# Mutating a minibinder against a Bacillus nucleotidyltransferase family protein

The target is a nucleotidyltransferase family protein from an unclassified Bacillus.

Target sequence: MSIEFIQALYDQSCPLPENPNDYQSVLEDIEYFQLSATVYHLLKQQGRPKQTPDFFQNRLQQEYQQVFYNNLYIKNQLNLILDTFETNGIPTIPLAETYFGHFSARRTTDIDLLIRKDDMEKAVECVKSLGYTIERNYAPYMYHYTFSRMIPHSPVPLTIDYIGIFLKKYIKS

Starting binder: SKEKLEYANAINKLNAARVELQIGEVEAYMKEDTSGLSDAQKEARKKRSEAYLAKLKAELKEIEEKIKEQEEAIAQ

Predicted starting complex, target first:
Amino acid sequence: MSIEFIQALYDQSCPLPENPNDYQSVLEDIEYFQLSATVYHLLKQQGRPKQTPDFFQNRLQQEYQQVFYNNLYIKNQLNLILDTFETNGIPTIPLAETYFGHFSARRTTDIDLLIRKDDMEKAVECVKSLGYTIERNYAPYMYHYTFSRMIPHSPVPLTIDYIGIFLKKYIKS
Amino acid sequence: SKEKLEYANAINKLNAARVELQIGEVEAYMKEDTSGLSDAQKEARKKRSEAYLAKLKAELKEIEEKIKEQEEAIAQ
Repeated sequence: MSIEFIQALYDQSCPLPENPNDYQSVLEDIEYFQLSATVYHLLKQQGRPKQTPDFFQNRLQQEYQQVFYNNLYIKNQLNLILDTFETNGIPTIPLAETYFGHFSARRTTDIDLLIRKDDMEKAVECVKSLGYTIERNYAPYMYHYTFSRMIPHSPVPLTIDYIGIFLKKYIKS
Repeated sequence: SKEKLEYANAINKLNAARVELQIGEVEAYMKEDTSGLSDAQKEARKKRSEAYLAKLKAELKEIEEKIKEQEEAIAQ
């Protein structure tokens, strides 16, 4: 059932399924794999969204908007964190995928930051002042902290991971 | 089974399409007007974007190789 829909997206000479019942199982599958925004974009790019049932179109559009606004929220939180670190003299490097936030194709809930080991305590205080809660304090030699806060209208929290790898290269084994 | 393999192959084709969309978004971001940025900001922006683009292209290549393997197995 769902294979036929995906084949039609991949090969436009194949017709989209006509039975609305086929689209419910397709929707469940693409939601499970976090591909709803991708399918939405493909249908729009192909000029074919009206060839699918209204409930499918409406759900895809709703999920695309949720991904877009979630990623925008995360990007704004990242900028706030980076501004706060700059004010406090804490150099940091966000990982590349964190910086872009997967803003149009895939939902993310994570910010990953590289921080000097000597700055870790100060950085912890900074994100706590921004309303984040410590979820995990790994063993001290791992230089790894996990923080979270709720995302508005989301059952999944935003997670920040600090990775203190920057200074570890100067420590002898 | 062949049915499970065909399903996994179809999902990987969507994953490849997702990565292609992400590549296009990064490429569009790299073409945006940066006249308001300092030279240092422009260089940092370029380096981060190029690193992420390379990561996405490597991911796409891996998915495409998996798709090819799956299609060969389905054909048998």

Every structure and binding outcome here is predicted by computation, not measured.

## Variant 1

Q: In the starting binder, our first template, Glu6 grazes target Ile3, Leu14 sits against target Ile6, Leu35 and Val39, and Leu21 meets target Thr38 and His41. What happens to binding with Glu6→Gln/Leu14→Thr/Leu21→Phe?

A: Predicted binding drops sharply, and no reliable pose emerges. Small, polar threonine may serve Leu14's hydrophobic patch poorly, though the mutations aren't tested separately.

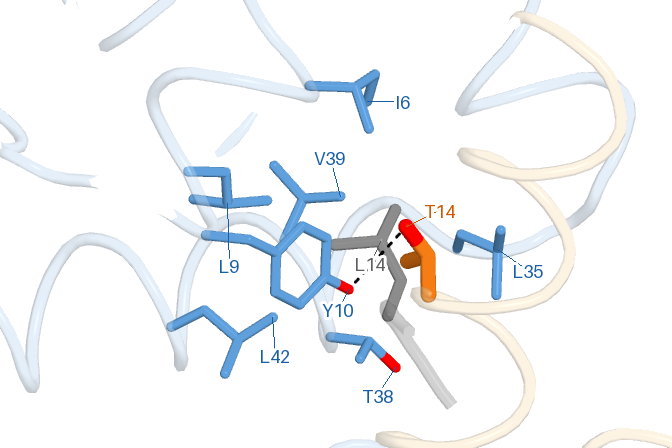
Leu14→Thr near target Ile6, Leu35 and Val39, with old side chains gray, new ones orange and target residues blue. Throughout, dashed lines are the polar contacts of just the one model drawn; only those that persist from model to model count as bonds in the text.

## Variant 2

Q: Binder Ala10 touches target Ile6, while binder Tyr52 lies against target Ala96, Glu97 and Phe100 and hydrogen-bonds to His102. What is expected of Ala10→Thr/Tyr52→Arg?

A: Binding is likely impaired relative to the template. The placement is uncertain, but arginine may be a poor substitute for a ring against this loop.

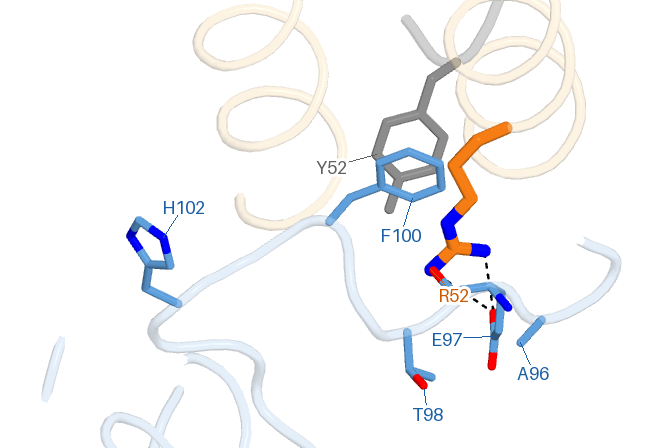
Tyr52→Arg beside target Ala96, Glu97, Phe100 and His102.

## Variant 3

Q: Binder Tyr7 hydrogen-bonds to target Asp29 and leans on Phe33, next to the lightly engaged binder Glu6. Does Glu6→Tyr/Tyr7→Trp enhance affinity?

A: No, predicted affinity is diminished. With no dependable pose, crowding by the larger rings is only a guess.

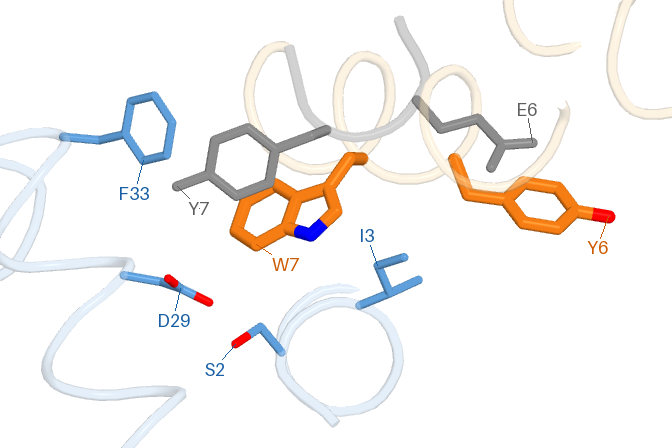
Glu6→Tyr/Tyr7→Trp near target Ile3, Asp29 and Phe33.

## Variant 4

Q: Binder Ile11 rests on target Phe33, a helical turn from binder Leu14 and its hydrophobic patch. Is Ile11→Arg/Leu14→Phe a poorer binder than the template?

A: Yes, it is predicted to be far poorer, again without a convincing pose. Either added charge or added bulk could disrupt this greasy surface.

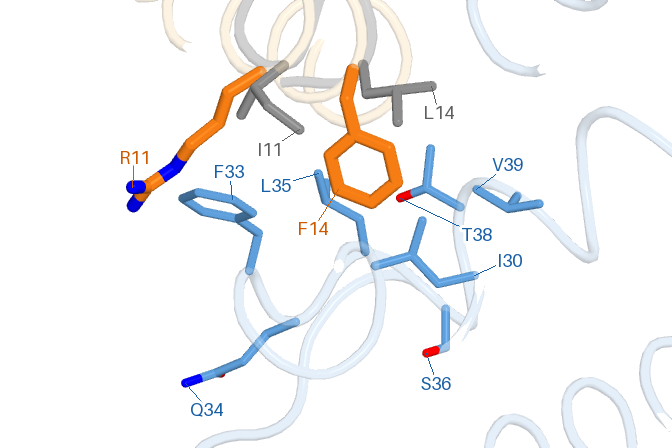
Ile11→Arg/Leu14→Phe, laid onto the template's pose, near target Phe33, Leu35 and Val39.

## Variant 5

Q: Binder Lys13 lies against target Tyr10, and binder Asn15 just reaches target Leu35. Does Lys13→His/Asn15→Phe reduce binding?

A: No, it increases predicted binding and becomes the template. In a shifted pose, His13 keeps the Tyr10 contact, Phe15 covers target Phe33 and Leu35, and binder Arg18 hydrogen-bonds to the backbone of target Gln34. Burying more hydrophobic surface plausibly helps, though the pair shares the credit.

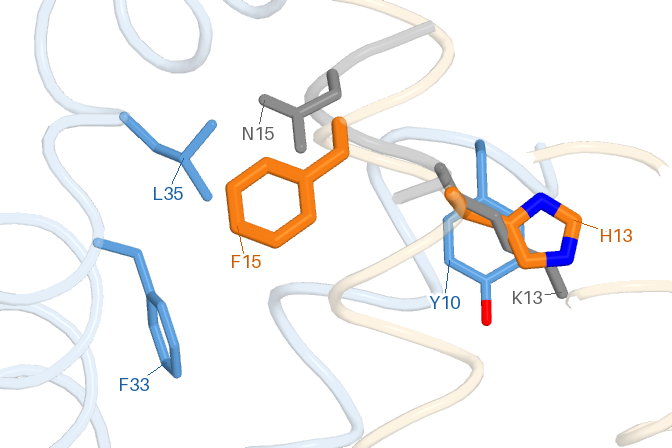
Lys13→His/Asn15→Phe with target Tyr10, Phe33 and Leu35.

## Variant 6

Q: Binder His13 and Tyr29 contact target Tyr10 and Tyr99 respectively, and binder Gln41 brushes target Thr92. What happens to binding with His13→Trp/Tyr29→Ile/Gln41→Glu?

A: Predicted binding decreases. Trp13 adds target Leu9 and Leu42, Ile29 adds target Phe100, and Glu41 finds no stable partner. Binder Ala10 and Leu14 lose some packing, but the contacts don't clearly explain the decline.

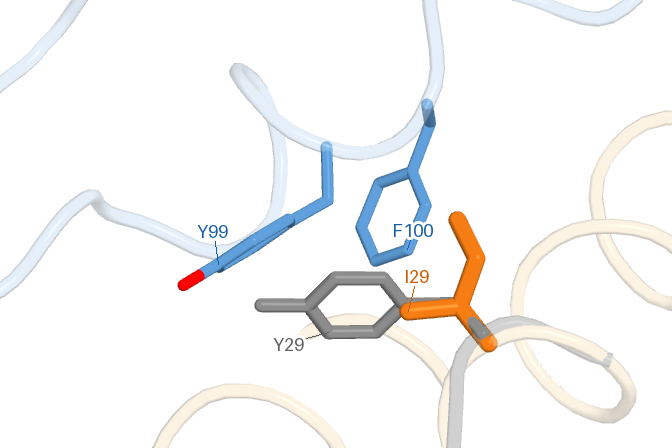
Tyr29→Ile beside target Tyr99 and Phe100.

## Variant 7

Q: On the binder's second helix, Gln41 and Ala44 skim target Thr92 and Ile93, while Lys47 has no lasting contact. What is expected of Gln41→Leu/Ala44→Val/Lys47→Arg?

A: Binding is likely comparable, so the template stays. Leu41 reaches target Ile93 and Leu167, Val44 meets Leu114, Ile165 and Tyr170, and Arg47 grazes Tyr170. This extra packing brings no evident reward, perhaps because binder Arg18 leaves target Thr38.

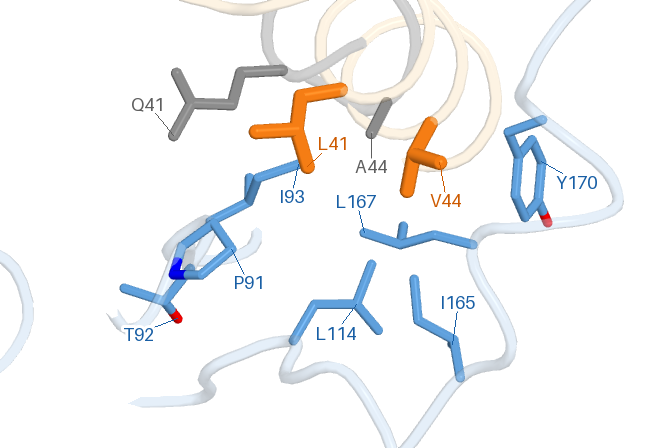
Gln41→Leu/Ala44→Val near target Ile93, Leu114, Leu167 and Tyr170.

## Variant 8

Q: Binder Tyr7 now touches target Met1, Ile3 and Ile6 and hydrogen-bonds to Asp29. Binder Leu21 meets target Thr38 and His41, and binder Ala40 is free. Does Tyr7→Phe/Leu21→Phe/Ala40→Lys enhance affinity?

A: Yes, predicted affinity is enhanced, making this the template. Phe7 gives up the hydrogen bond but nestles against target Ser2, Ile3, Asp29 and Phe33. Phe21 spans target His41, Leu42 and Ala105, while Lys40 hardly engages. Phe21 also appeared in variant 1, so that loss probably came from its companions.

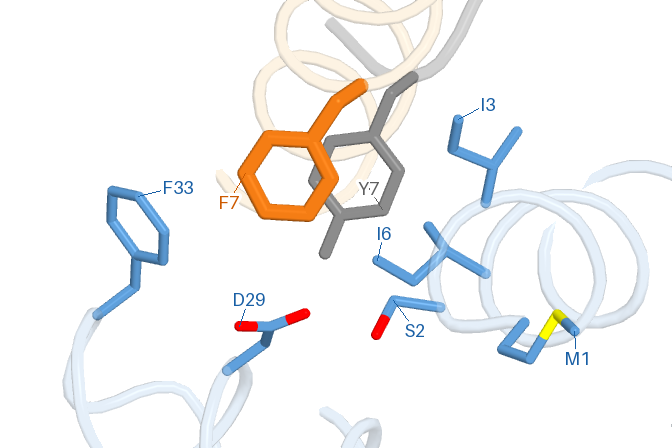
Tyr7→Phe among target Ile3, Asp29 and Phe33.

## Variant 9

Q: Binder Phe7 sits between target Ile3, Asp29 and Phe33, and binder Ser49 grazes target Ala96. Is Phe7→Tyr/Ser49→Asn a poorer binder?

A: No, it is predicted to be equivalent, and the template stands. The pose shifts, Tyr7 regains its hydrogen bond to target Asp29, and Asn49 forms one with target Tyr99. Either ring seems acceptable at position 7, hinting that variant 8 owed more to Phe21.

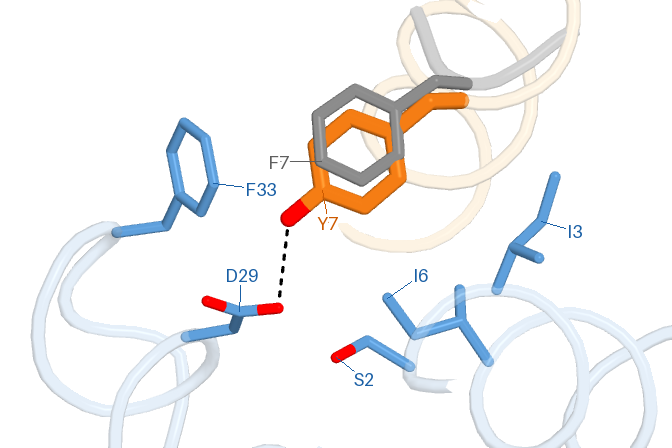
Phe7→Tyr near target Asp29 and Phe33, with the old binder laid onto the new pose.

## Variant 10

Q: Binder Tyr29 contacts target Ala96 and Tyr99 and hydrogen-bonds to the Pro94 backbone, while binder Ala44 skims target Leu114. Does Tyr29→Glu/Ala44→Gly reduce binding?

A: No, predicted binding increases, and this becomes the template. The binder repositions, Glu29 forms a salt bridge with target Lys75, and binder Arg18 and Phe21 gain target Phe103. Gly44 makes no steady contact. The charge pairing may favor the new pose, although glycine could contribute too.

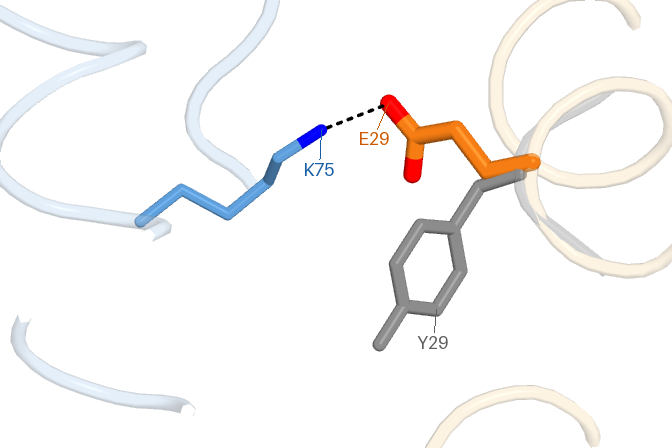
Tyr29→Glu and target Lys75, with the old binder laid onto the new pose.

## Variant 11

Q: Binder Leu14 touches target Ile6 and Leu35. Binder Arg18 bonds to the target's Gln34 backbone and lies along Leu35, Thr38, Phe103 and Ala105. What happens with Leu14→Phe/Arg18→Tyr?

A: Predicted binding falls steeply. Phe14 touches more of the target, including Leu9, Val39 and Leu42, but Tyr18 keeps only Thr38. The pose moves and binder Ile11 loses its packing. Bulky rings may displace the helix, and tyrosine fails to replace arginine's hydrogen bond.

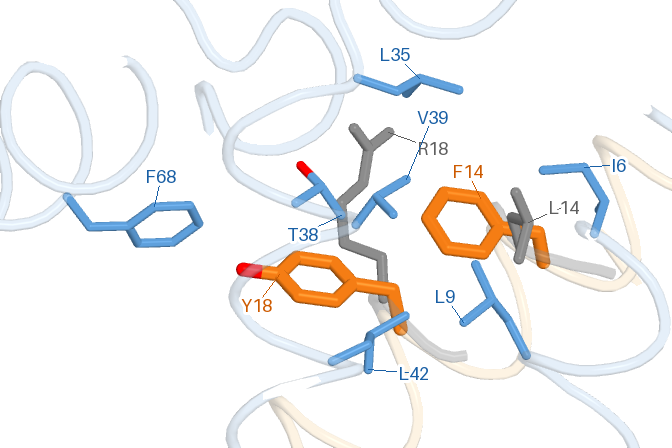
Leu14→Phe/Arg18→Tyr near target Leu35, Thr38 and Leu42.

## Variant 12

Q: Binder Ile11 and Phe15 both cover target Phe33 and Leu35, and binder Arg48 rests on target Leu82. What is expected of Ile11→Tyr/Phe15→Met/Arg48→Phe?

A: Binding is likely to be severely impaired. In an altered pose, Tyr11 barely reaches its partners, Met15 keeps only Leu35, and Phe48 moves to target Pro94. Binder Phe7 also leaves Phe33, so unravelling of that hydrophobic cluster is a plausible cause.

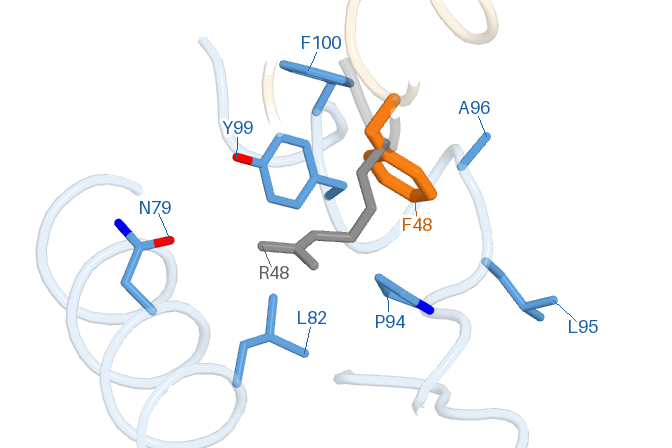
Arg48→Phe near target Leu82 and Pro94.

## Variant 13

Q: Binder Asn9 only brushes target Tyr10, whereas binder Ile11 presses on target Phe33 and Leu35. Does Asn9→Arg/Ile11→Gln enhance affinity?

A: No, predicted affinity is greatly diminished. Arg9 holds no contact, Gln11 just grazes Phe33, and binder Phe7 and Phe15 both lose Phe33. Arginine, tyrosine and glutamine at position 11 all accompany large losses, suggesting that compact, nonpolar isoleucine holds the cluster together.

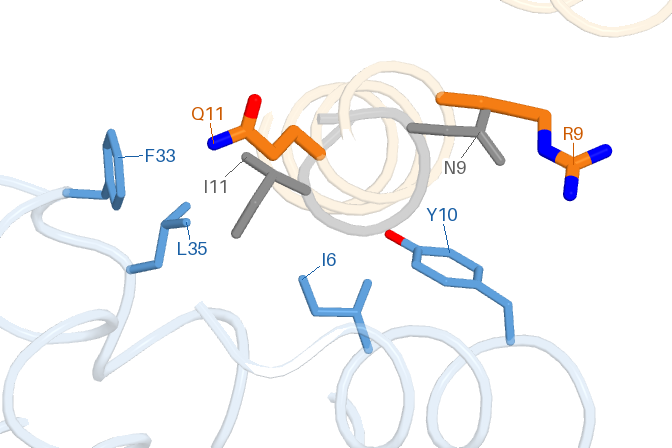
Asn9→Arg/Ile11→Gln near target Tyr10, Phe33 and Leu35.

## Variant 14

Q: Binder Phe21 is surrounded by target Thr38, His41, Leu42, Gln45 and Phe103, and binder Arg48 contacts target Leu82. Is Phe21→Met/Arg48→His a poorer binder?

A: Yes, it is predicted to be poorer. Met21 retains only Thr38 and His41, His48 switches to target Pro94, and binder Arg18 and Gln22 lose Phe103. A slim, flexible chain probably fills this site less well than a broad ring.

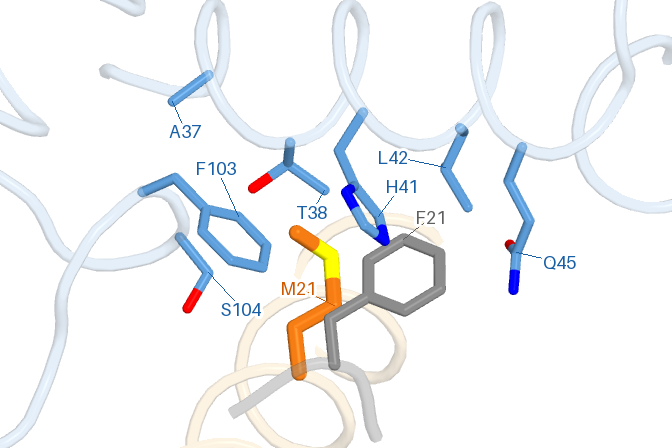
Phe21→Met among target Thr38, His41, Leu42 and Phe103.

## Variant 15

Q: Binder Phe7 meets target Ile3, Asp29 and Phe33. Binder Phe21 and Gln22 both touch target Phe103, with Gln22 bonding to its backbone. Does Phe7→Lys/Phe21→Asn/Gln22→Ser reduce binding?

A: Yes, it reduces predicted binding. Lys7 forms a salt bridge with Asp29 but loses Phe33, Asn21 contacts only target Ser104, and Ser22 drops the hydrogen bond. The new charge pair apparently cannot offset these losses.

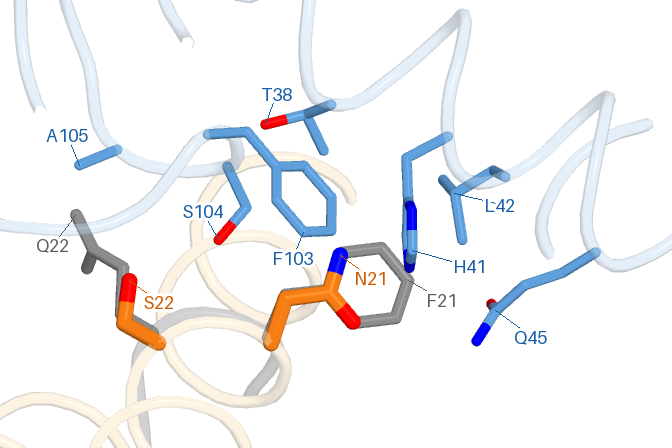
Phe21→Asn/Gln22→Ser near target His41, Phe103 and Ser104.

## Variant 16

Q: Binder Phe7 and Phe15 share target Phe33, and binder Lys40 lies against target Glu86. What happens to binding with Phe7→Met/Phe15→Leu/Lys40→Asn?

A: Predicted binding decreases. Met7 keeps target Ile3 and Asp29, and Leu15 keeps target Leu35, but neither holds Phe33. Asn40 scarcely reaches Glu86. Being hydrophobic may not be enough here, since aromatic rings seem to reach Phe33 better.

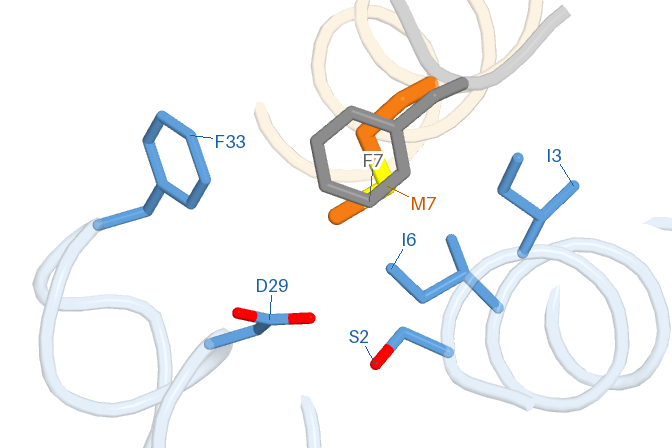
Phe7→Met near target Ile3, Asp29 and Phe33.

## Variant 17

Q: Binder Ala17 lightly touches target Thr38 and Leu42, and binder Lys40 contacts target Glu86. What is expected of Ala17→Ser/Lys40→Arg?

A: Binding is likely comparable, and the template is kept. Ser17 hydrogen-bonds to target Tyr10, and Arg40 to the Glu86 backbone. Such bonds may do little more than replace bonds to water.

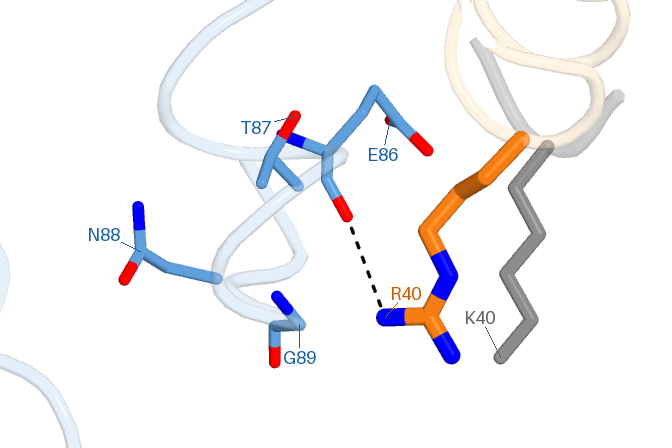
Lys40→Arg beside target Glu86 and Thr87.

## What the predictions favor

The best design is variant 10, which also inherits the mutations of variants 5 and 8. It is predicted to bind far better than the start, with a confidently modelled interface.

Final binder: SKEKLEFANAINHLFAARVEFQIGEVEAEMKEDTSGLSDKQKEGRKKRSEAYLAKLKAELKEIEEKIKEQEEAIAQ

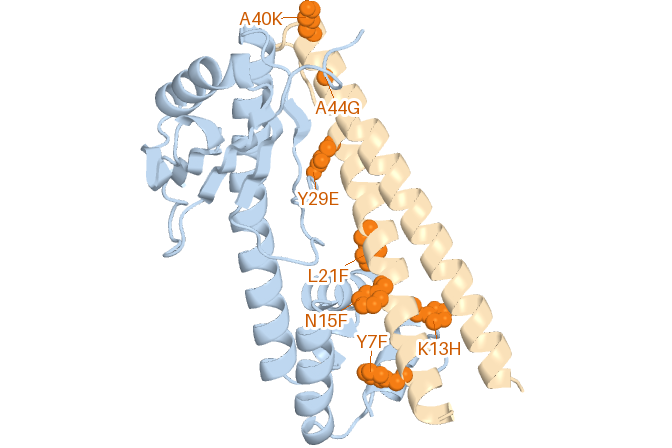
The final complex, with the target pale blue, the binder pale orange and side chains that differ from the start as orange spheres.

Because mutations came in groups, single-position preferences are inferences. The predictions favor a hydrophobic face on the binder's first helix: Phe or Tyr at 7, Ile at 11 and Phe at 15 around target Phe33 and Leu35, with Leu14 against target Ile6 and Leu35. Further along, they favor an aromatic ring at 21 between target His41, Leu42 and Phe103.

Polar binder residues complete the interface. Arg18, Gln22 and Glu25 hydrogen-bond to the target backbone at Gln34, Phe103 and His102 respectively, and acidic Glu29 pairs with target Lys75. On the second helix, binder Arg45 pairs with target Asp83, Arg48 rests on target Leu82, and Tyr52 on target Tyr99. Position 40 accepts either Lys or Arg.

The predictions argue against polar or bulky replacements for binder Ile11 and Leu14, against removing the rings at 7, 15 and 21, and against giving up Arg18. Extra contacts elsewhere often bring no computed gain, so keeping the packing around target Phe33 and Phe103 comes first.